Reading a minibinder's interface with a cyanobacterial CAP domain

The starting design is a small helical binder set against a CAP domain-containing protein from Cyanobacteriota. Structures and outcomes here are all computed, with each sequence change judged by how a prediction rates the interface, and nothing is measured.

Target: METTPSGAASGGTREAEPSGFIAEVLRLTNQFRQQNGVQALSYNNKLGNAAQGHSLNMANQDFFSHTGKDGSTIGQRVTAAGYQWSTTGENIAAGYTTPAAVVEGWINSPGHRANLLNPNYQEIGIGYYHLANDTGQVNYYHYWTQNFGRSL

Starting binder: QKKYSLKELKKEYNLEEIFGIALLYIKNPKDPDRQEEFEFLEEKIDKESYKELIKEIKDKKTRERVKKFLKSIGQKDFTDEDFDKLIKLFKKII

Backbone model:
Amino acid sequence: METTPSGAASGGTREAEPSGFIAEVLRLTNQFRQQNGVQALSYNNKLGNAAQGHSLNMANQDFFSHTGKDGSTIGQRVTAAGYQWSTTGENIAAGYTTPAAVVEGWINSPGHRANLLNPNYQEIGIGYYHLANDTGQVNYYHYWTQNFGRSL
Amino acid sequence: QKKYSLKELKKEYNLEEIFGIALLYIKNPKDPDRQEEFEFLEEKIDKESYKELIKEIKDKKTRERVKKFLKSIGQKDFTDEDFDKLIKLFKKII
């Protein structure tokens, strides 16, 4: 399955549809939510930009954390992307090479699972970055981010 | 960073999930997913709430619920020794 890490998709600029790995992660996330009686999330490009930026930064700045290398929090990154929120959350993962693997990993991890099923979130953005030559202290090659939100 | 009471945190996580995060970290402290989840939880929970968590996990019915939850997501082989290690971990945080 090919990836489209930029979050770009066919269609309009405001609510561009995700494609590739991003679309597959979205579909699998919503499948899990619906199987558990929780309403599907709508994709949000501002959350997507925050998630993509974080995946790229984890890879290129050699870290794996919810705290950015610049000290930024989840909420600060989501706000900086232009998303105004009442609640927000984040899942990250590294090393998984496919959408099915990363979503299964989150499902089987208690804290990540709780974020996947949180009924207070309405929207999601997803980032994926593949670093072919990952030679730092954090050597996972594949970096995934979900940013969840409820808009104001 | 904002800290939450256990009551506030339970709006998003139940007790089994909270204990599950910490127990999985204790069993696999080098696993980056376990590290990330535990560090995130630790940054959210206020120190007073750890005292409440210690009281809860001393109860055998609670330990059995946590084991049942973990088994339901493919995680097994937890013993009273693991829960005693969890109590030690929470005491160090306080």
């Amino acid at each position: 399955m090919e990836t489209t890490p930029s979050g770009a998709a066919s269609g309009g600029t405001r609510e561009a549809e995700p494609s590739g790995f991003i679309a597959e992660v979205l579909r699998l996330t919503n499948q899990f939510r619906q199987q558990n009686g929780v309403q599907a999330l709508s994709y949000n490009n501002k959350l997507g930009n925050a998630a993509q930026g974080h995946s790229l930064n984890m890879a290129n700045q050699d870290f794996f954390s919810h705290t950015g290398k610049d000290g930024s929090t989840i909420g600060q990154r989501v706000t900086a992307a232009g998303y105004q929120w009442s609640t927000t959350g984040e899942n990250i993962a590294a090393g998984y090479t496919t959408p099915a693997a990363v979503v299964e990993g989150w499902i089987n991890s208690p804290g990540h699972r709780a974020n996947l099923l949180n009924p207070n979130y309405q929207e999601i953005g997803i980032g994926y970055y593949h670093l072919a030559n990952d030679t730092g202290q954090v050597n996972y090659y594949h970096y995934w981010t979900q940013n969840f939100g409820r808009s104001l | 960073q904002k800290k939450y009471s256990l009551k506030e945190l339970k709006k998003e996580y139940n007790l089994e999930e909270i204990f599950g995060i910490a127990l999985l970290y204790i069993k696999n402290p080098k696993d980056p997913d376990r590290q990330e989840e535990f560090e995130f939880l630790e940054e959210k929970i206020d120190k007073e709430s750890y005292k409440e968590l210690i009281k809860e996990i001393k109860d055998k019915k609670t330990r059995e619920r946590v084991k049942k939850f973990l088994k339901s997501i493919g995680q097994k082989d937890f013993t009273d020794e693991d829960f005693d290690k969890l109590i030690k971990l929470f005491k160090k945080i306080i």

Binder helices 2 and 5 gather I21, L24, F69 and I73 around target P110, while Y13 rests on target A114. Along helix 3, P32, E36 and F40 cover a patch that includes target F64 and H66, and E37 hydrogen-bonds to target S109 and the backbone of target G111 and H112.

Each variant is made from, and compared with, the best design so far, called the template. Residues belong to the binder unless marked as the target's.

Problem: Y4 lies in a loop with no steady target contact, while F40 packs against target H66 and I74. What does Y4K+F40T do?

Solution: It is expected to reduce affinity. K4 makes no contact and T40 only grazes target H66, probably because threonine lacks the ring's reach.

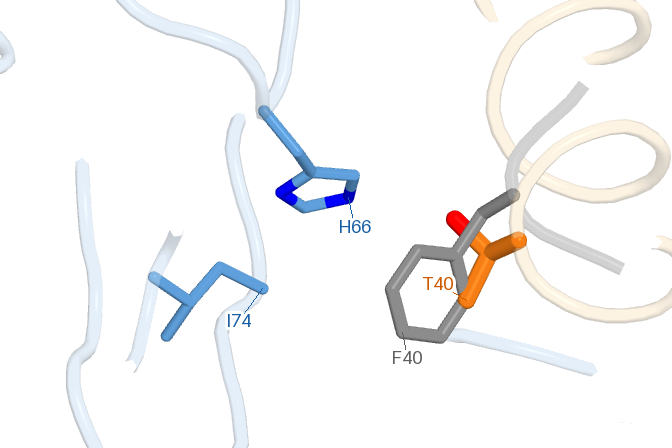
F40T beside target H66 and I74, with the old side chain gray, the new one orange and target residues blue. Each close-up shows one of several predicted models, with close polar atoms joined by dashes; the text counts only contacts that most of the models share.

Problem: L24 rests on target P110, and P32 on target F64 and Y140. How does L24Y+P32K fare?

Solution: Expected affinity falls sharply, and the binder cannot be placed reliably. Bulk at 24 or charge at 32 may disturb these snug hydrophobic contacts.

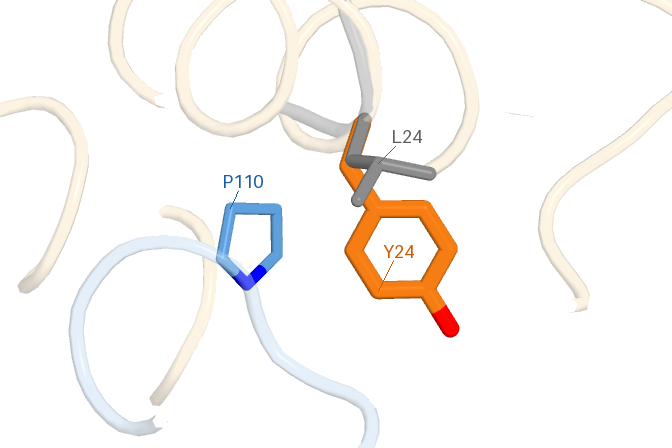
L24Y near target P110, overlaid on the template's pose.

Problem: K27, in helix 2, has no lasting contact, and D33 brushes target F64 and Y96. What follows from K27N+D33N?

Solution: The pair is expected to enhance affinity and becomes the template. N27 stays uninvolved, but N33 packs on target A93 and hydrogen-bonds to the backbone of target A94. A neutral amide, able to donate as well as accept, plausibly suits this strand. E17 also gains target P110, while Y13 leaves target A114.

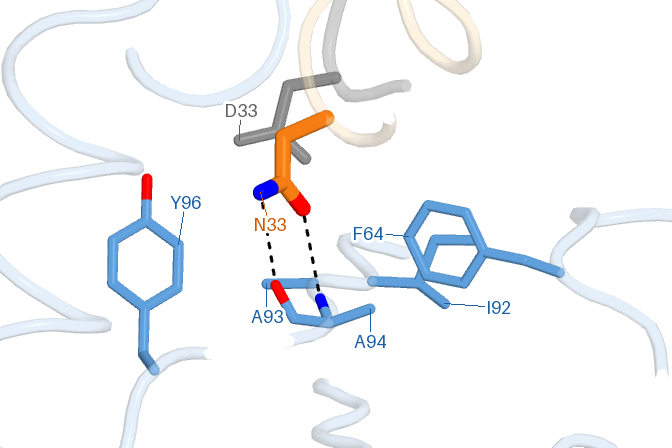
D33N with target F64, A93, A94 and Y96.

Problem: Neither Y4 nor K60, in helix 5, touches the target steadily. What about Y4K+K60P?

Solution: Enhanced affinity is expected, and both mutations are kept. Neither new residue reaches the target, so contacts do not explain the gain. Y4K's presence here does point toward F40T as the earlier liability.

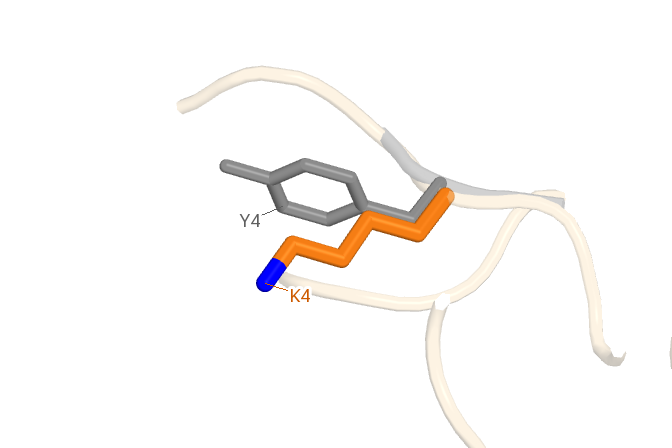
Y4K, with no target residue close enough to draw.

Problem: E37 bonds to target S109, G111 and H112, and F69 packs on target P110. What comes of E37L+F69W?

Solution: A large reduction in affinity is expected, with no dependable pose. Leucine cannot make glutamate's hydrogen bonds, and tryptophan may crowd the target's proline.

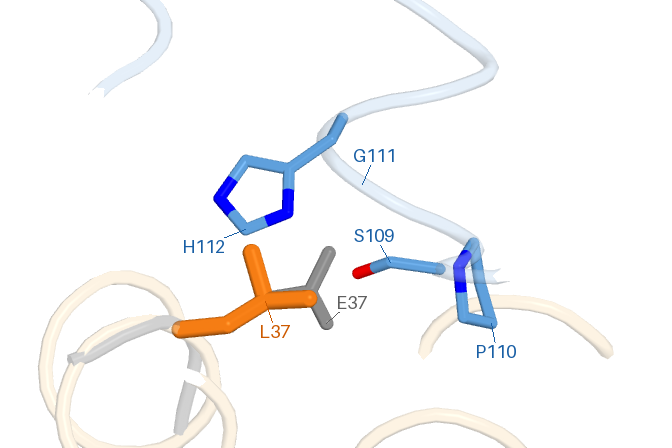
E37L by target S109 through H112, overlaid on the template's pose.

Problem: R34 skims target N108 and S109, while I73 meets target N108, P110 and R113. How does R34A+I73V compare?

Solution: This variant is expected to reduce affinity. A34 makes no steady contact, and V73 keeps only target R113. Although E37 gains packing on target G111, E17 and I21 lose target P110, suggesting a looser grip around the proline.

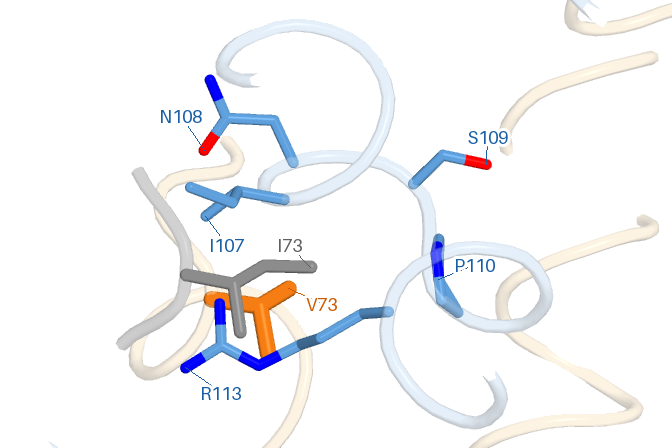
I73V with target N108, P110 and R113.

Problem: E17 leans on target P110, and E37 holds its hydrogen bonds around target G111. What does E17Y+E37R bring?

Solution: Affinity is expected to drop steeply, and no convincing pose emerges. The target backbone here begins a helix, where exposed NH groups generally favor an acceptor, so arginine is probably a poor match. Y17 may contribute too.

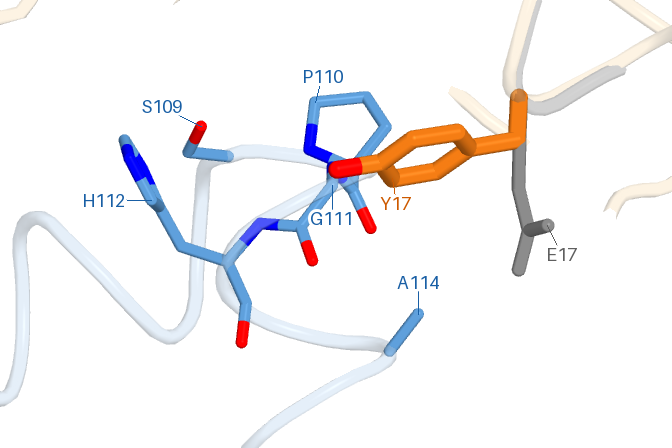
E17Y near target P110 and A114, overlaid on the template's pose.

Problem: N33 engages target A93 and A94, and the loop residue Q75 bonds to the backbone of target N108. What happens with N33V+Q75Y?

Solution: Much lower affinity is expected. Y75 keeps the bond, but V33 merely brushes target F64, S109 and H112. The binder shifts, gaining target N118 and A114 while E17 loses target P110 and P32 loses target Y140. The amide at 33 may have been holding it in register.

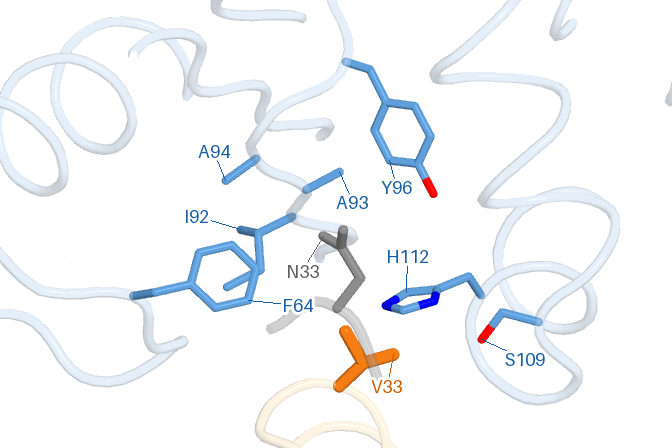
N33V with target F64, A93, A94, S109 and H112.

Problem: I21 packs on target P110 and G111, whereas the loop residue G74 has no steady contact. Where does I21N+G74H lead?

Solution: It is expected to reduce affinity greatly, leaving the pose uncertain. Asparagine is a polar partner for a nonpolar patch, and replacing glycine could strain the loop.

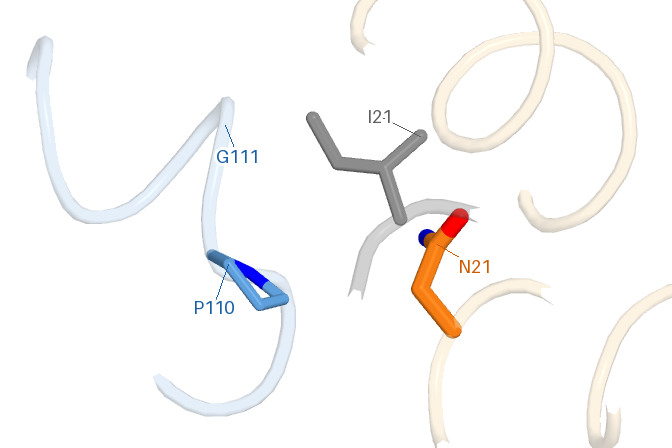
I21N beside target P110 and G111.

Problem: F40 lies on target H66 and I74, and I73 on target N108, P110 and R113. What is the effect of F40W+I73L?

Solution: Expected affinity is far lower. L73 keeps the same partners, but W40 finds none, and added packing by Y13 and E37 does not compensate. The larger ring may not fit where phenylalanine does.

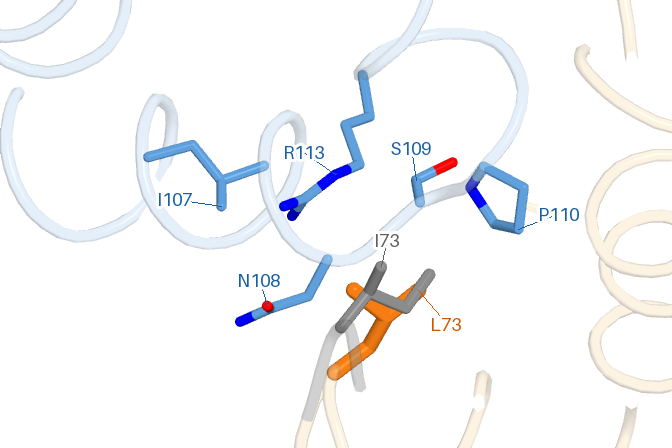
I73L with target N108, P110 and R113.

Problem: P32 touches target F64 and Y140, while E36 packs on target F64, H66 and I92 and hydrogen-bonds to that histidine. How does P32L+E36P do?

Solution: A severe loss of affinity is expected, with no reliable placement. Proline at 36 removes the bonding side chain and could distort helix 3, though L32 may share responsibility.

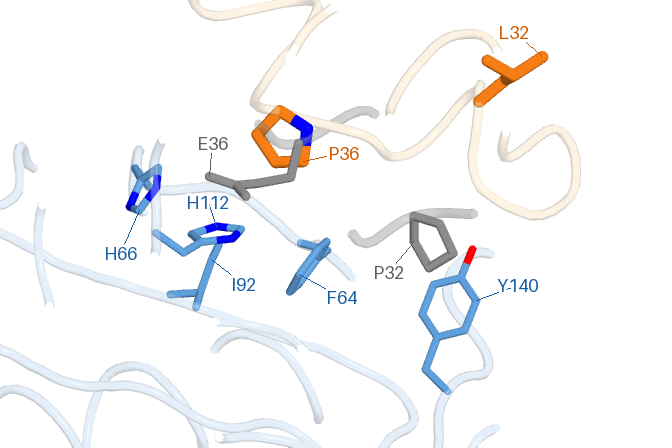
P32L+E36P near target F64, H66, I92 and Y140, overlaid on the template's pose.

Problem: Q1 makes no steady contact, and L70, in helix 5, only grazes target P110. What results from Q1M+L70A?

Solution: These mutations are expected to reduce affinity heavily. Neither new residue holds a contact, and so small an interface change explains little. Perhaps L70 supports the binder's own packing.

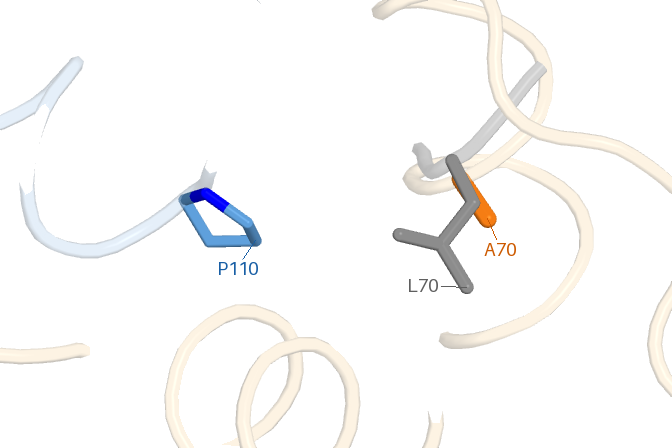
L70A near target P110.

Problem: R34 lightly touches target N108 and S109, and the loop residue D46 has no steady partner. What does R34Y+D46S change?

Solution: Affinity is expected to be enhanced, so this becomes the template. S46 makes no contact, but Y34 packs on target S109, where a flat ring may settle better than a flexible arginine. E37 adds packing on target G111, and E36 loses its packing on target H66.

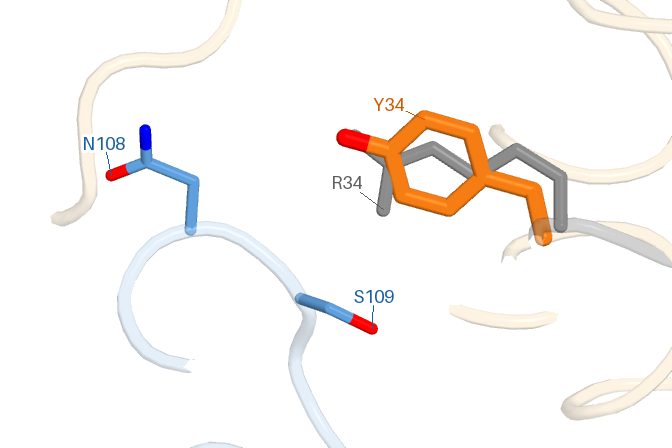
R34Y with target N108 and S109.

Problem: P32 sits against target F64 and Y140, and E37 bonds to target S109, G111 and H112. How does P32F+E37Y turn out?

Solution: The expectation is greatly reduced affinity, without a credible pose. Both rings may be too bulky, and tyrosine also removes the carboxylate.

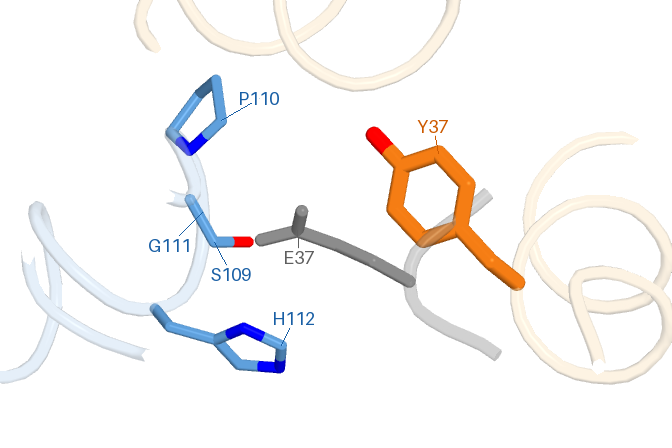
E37Y by target S109 through H112, overlaid on the template's pose.

Problem: E17 packs on target P110, which L70 just brushes. What should we make of E17D+L70V?

Solution: It is expected to reduce affinity substantially. D17 keeps target P110 and adds a salt bridge to target R113, while V70 loses touch. The pose shifts, bringing N33 and Y34 to target Y96 but pulling L24 off target P110 and E36 off target F64 and H66. Those losses seem to outweigh the new bridge.

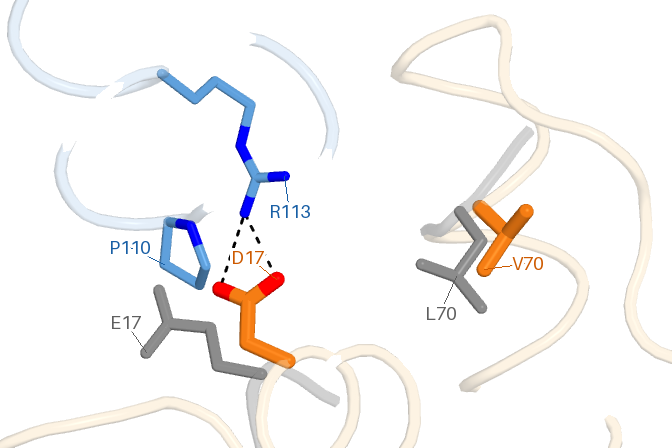
E17D+L70V with target P110 and R113, the old binder overlaid on the new pose.

Problem: E37 bonds to target S109, G111 and H112, and F40 now packs only on target H66. What is the outcome of E37D+F40D?

Solution: Reduced affinity is expected. D37 preserves all of glutamate's contacts, and I21 and E36 gain some packing, but D40 holds no contact. The missing ring is the likelier cause.

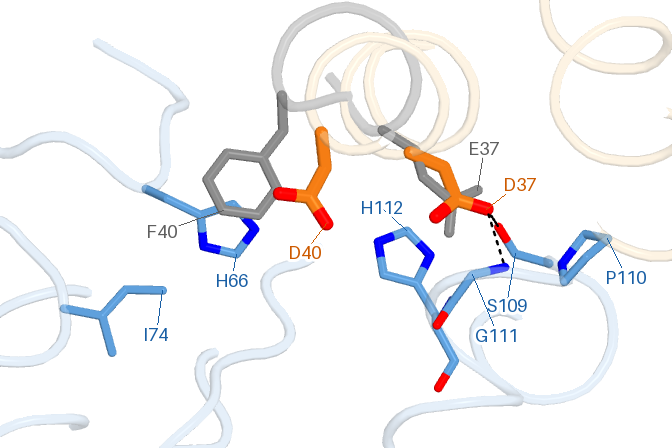
E37D+F40D with target H66, I74 and S109 through H112.

Problem: I21 rests on target P110, and Q75 bonds to the backbone of target N108. How does I21Y+Q75H perform?

Solution: Expected affinity declines steeply, and the pose is unresolved. Position 21 may need a compact hydrophobic side chain, though H75 cannot be ruled out.

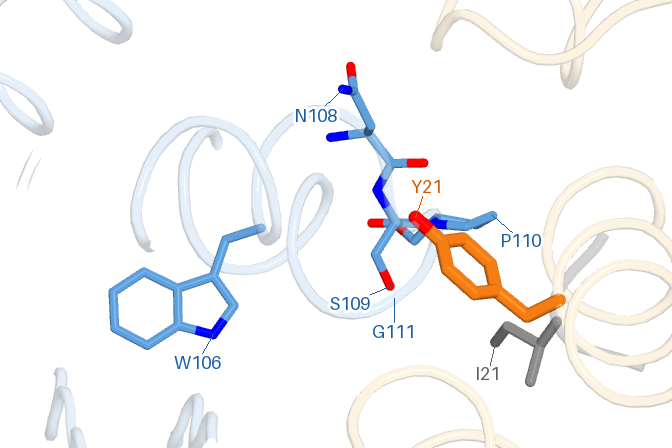
I21Y near target W106, P110 and G111, overlaid on the template's pose.

Problem: E17 and I73 both touch target P110, and I73 also meets target R113. What does E17F+I73V yield?

Solution: The pair is expected to reduce affinity markedly, with no trustworthy pose. Valine already shed contacts at 73 in an earlier variant, and a ring at 17 may add crowding.

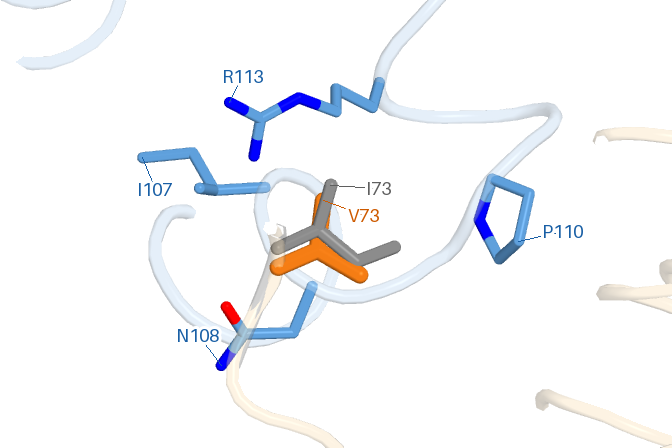
I73V near target N108, P110 and R113, overlaid on the template's pose.

The best design carries Y4K+K27N+D33N+R34Y+D46S+K60P. It has a confidently predicted interface and is expected to have much higher affinity than the start.

Final binder: QKKKSLKELKKEYNLEEIFGIALLYINNPKDPNYQEEFEFLEEKISKESYKELIKEIKDPKTRERVKKFLKSIGQKDFTDEDFDKLIKLFKKII

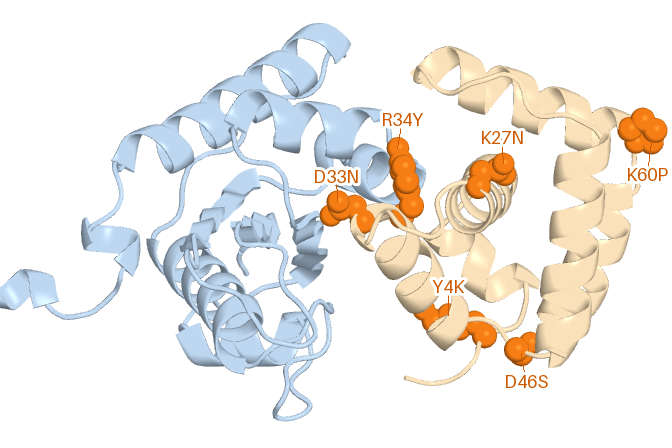
The final complex, with the target pale blue, the binder pale orange and side chains that differ from the start as orange spheres.

Because mutations came in pairs, preferences at single positions remain inferences. The predictions favor surrounding target P110 with hydrophobic I21, L24, F69 and I73, joined by E17, and keeping leucine behind them at 70. Q75 adds a bond to the backbone of target N108.

On helix 3, they favor a carboxylate at 37 for target S109, G111 and H112, an amide at 33 for the backbone of target A94, and tyrosine at 34 against target S109. Proline at 32, glutamate at 36 and phenylalanine at 40 cover the patch around target F64 and H66. They disfavor bulkier aromatics around target P110, smaller side chains at 70 or 73, losing the acid at 37, and trading an established pose for a new contact.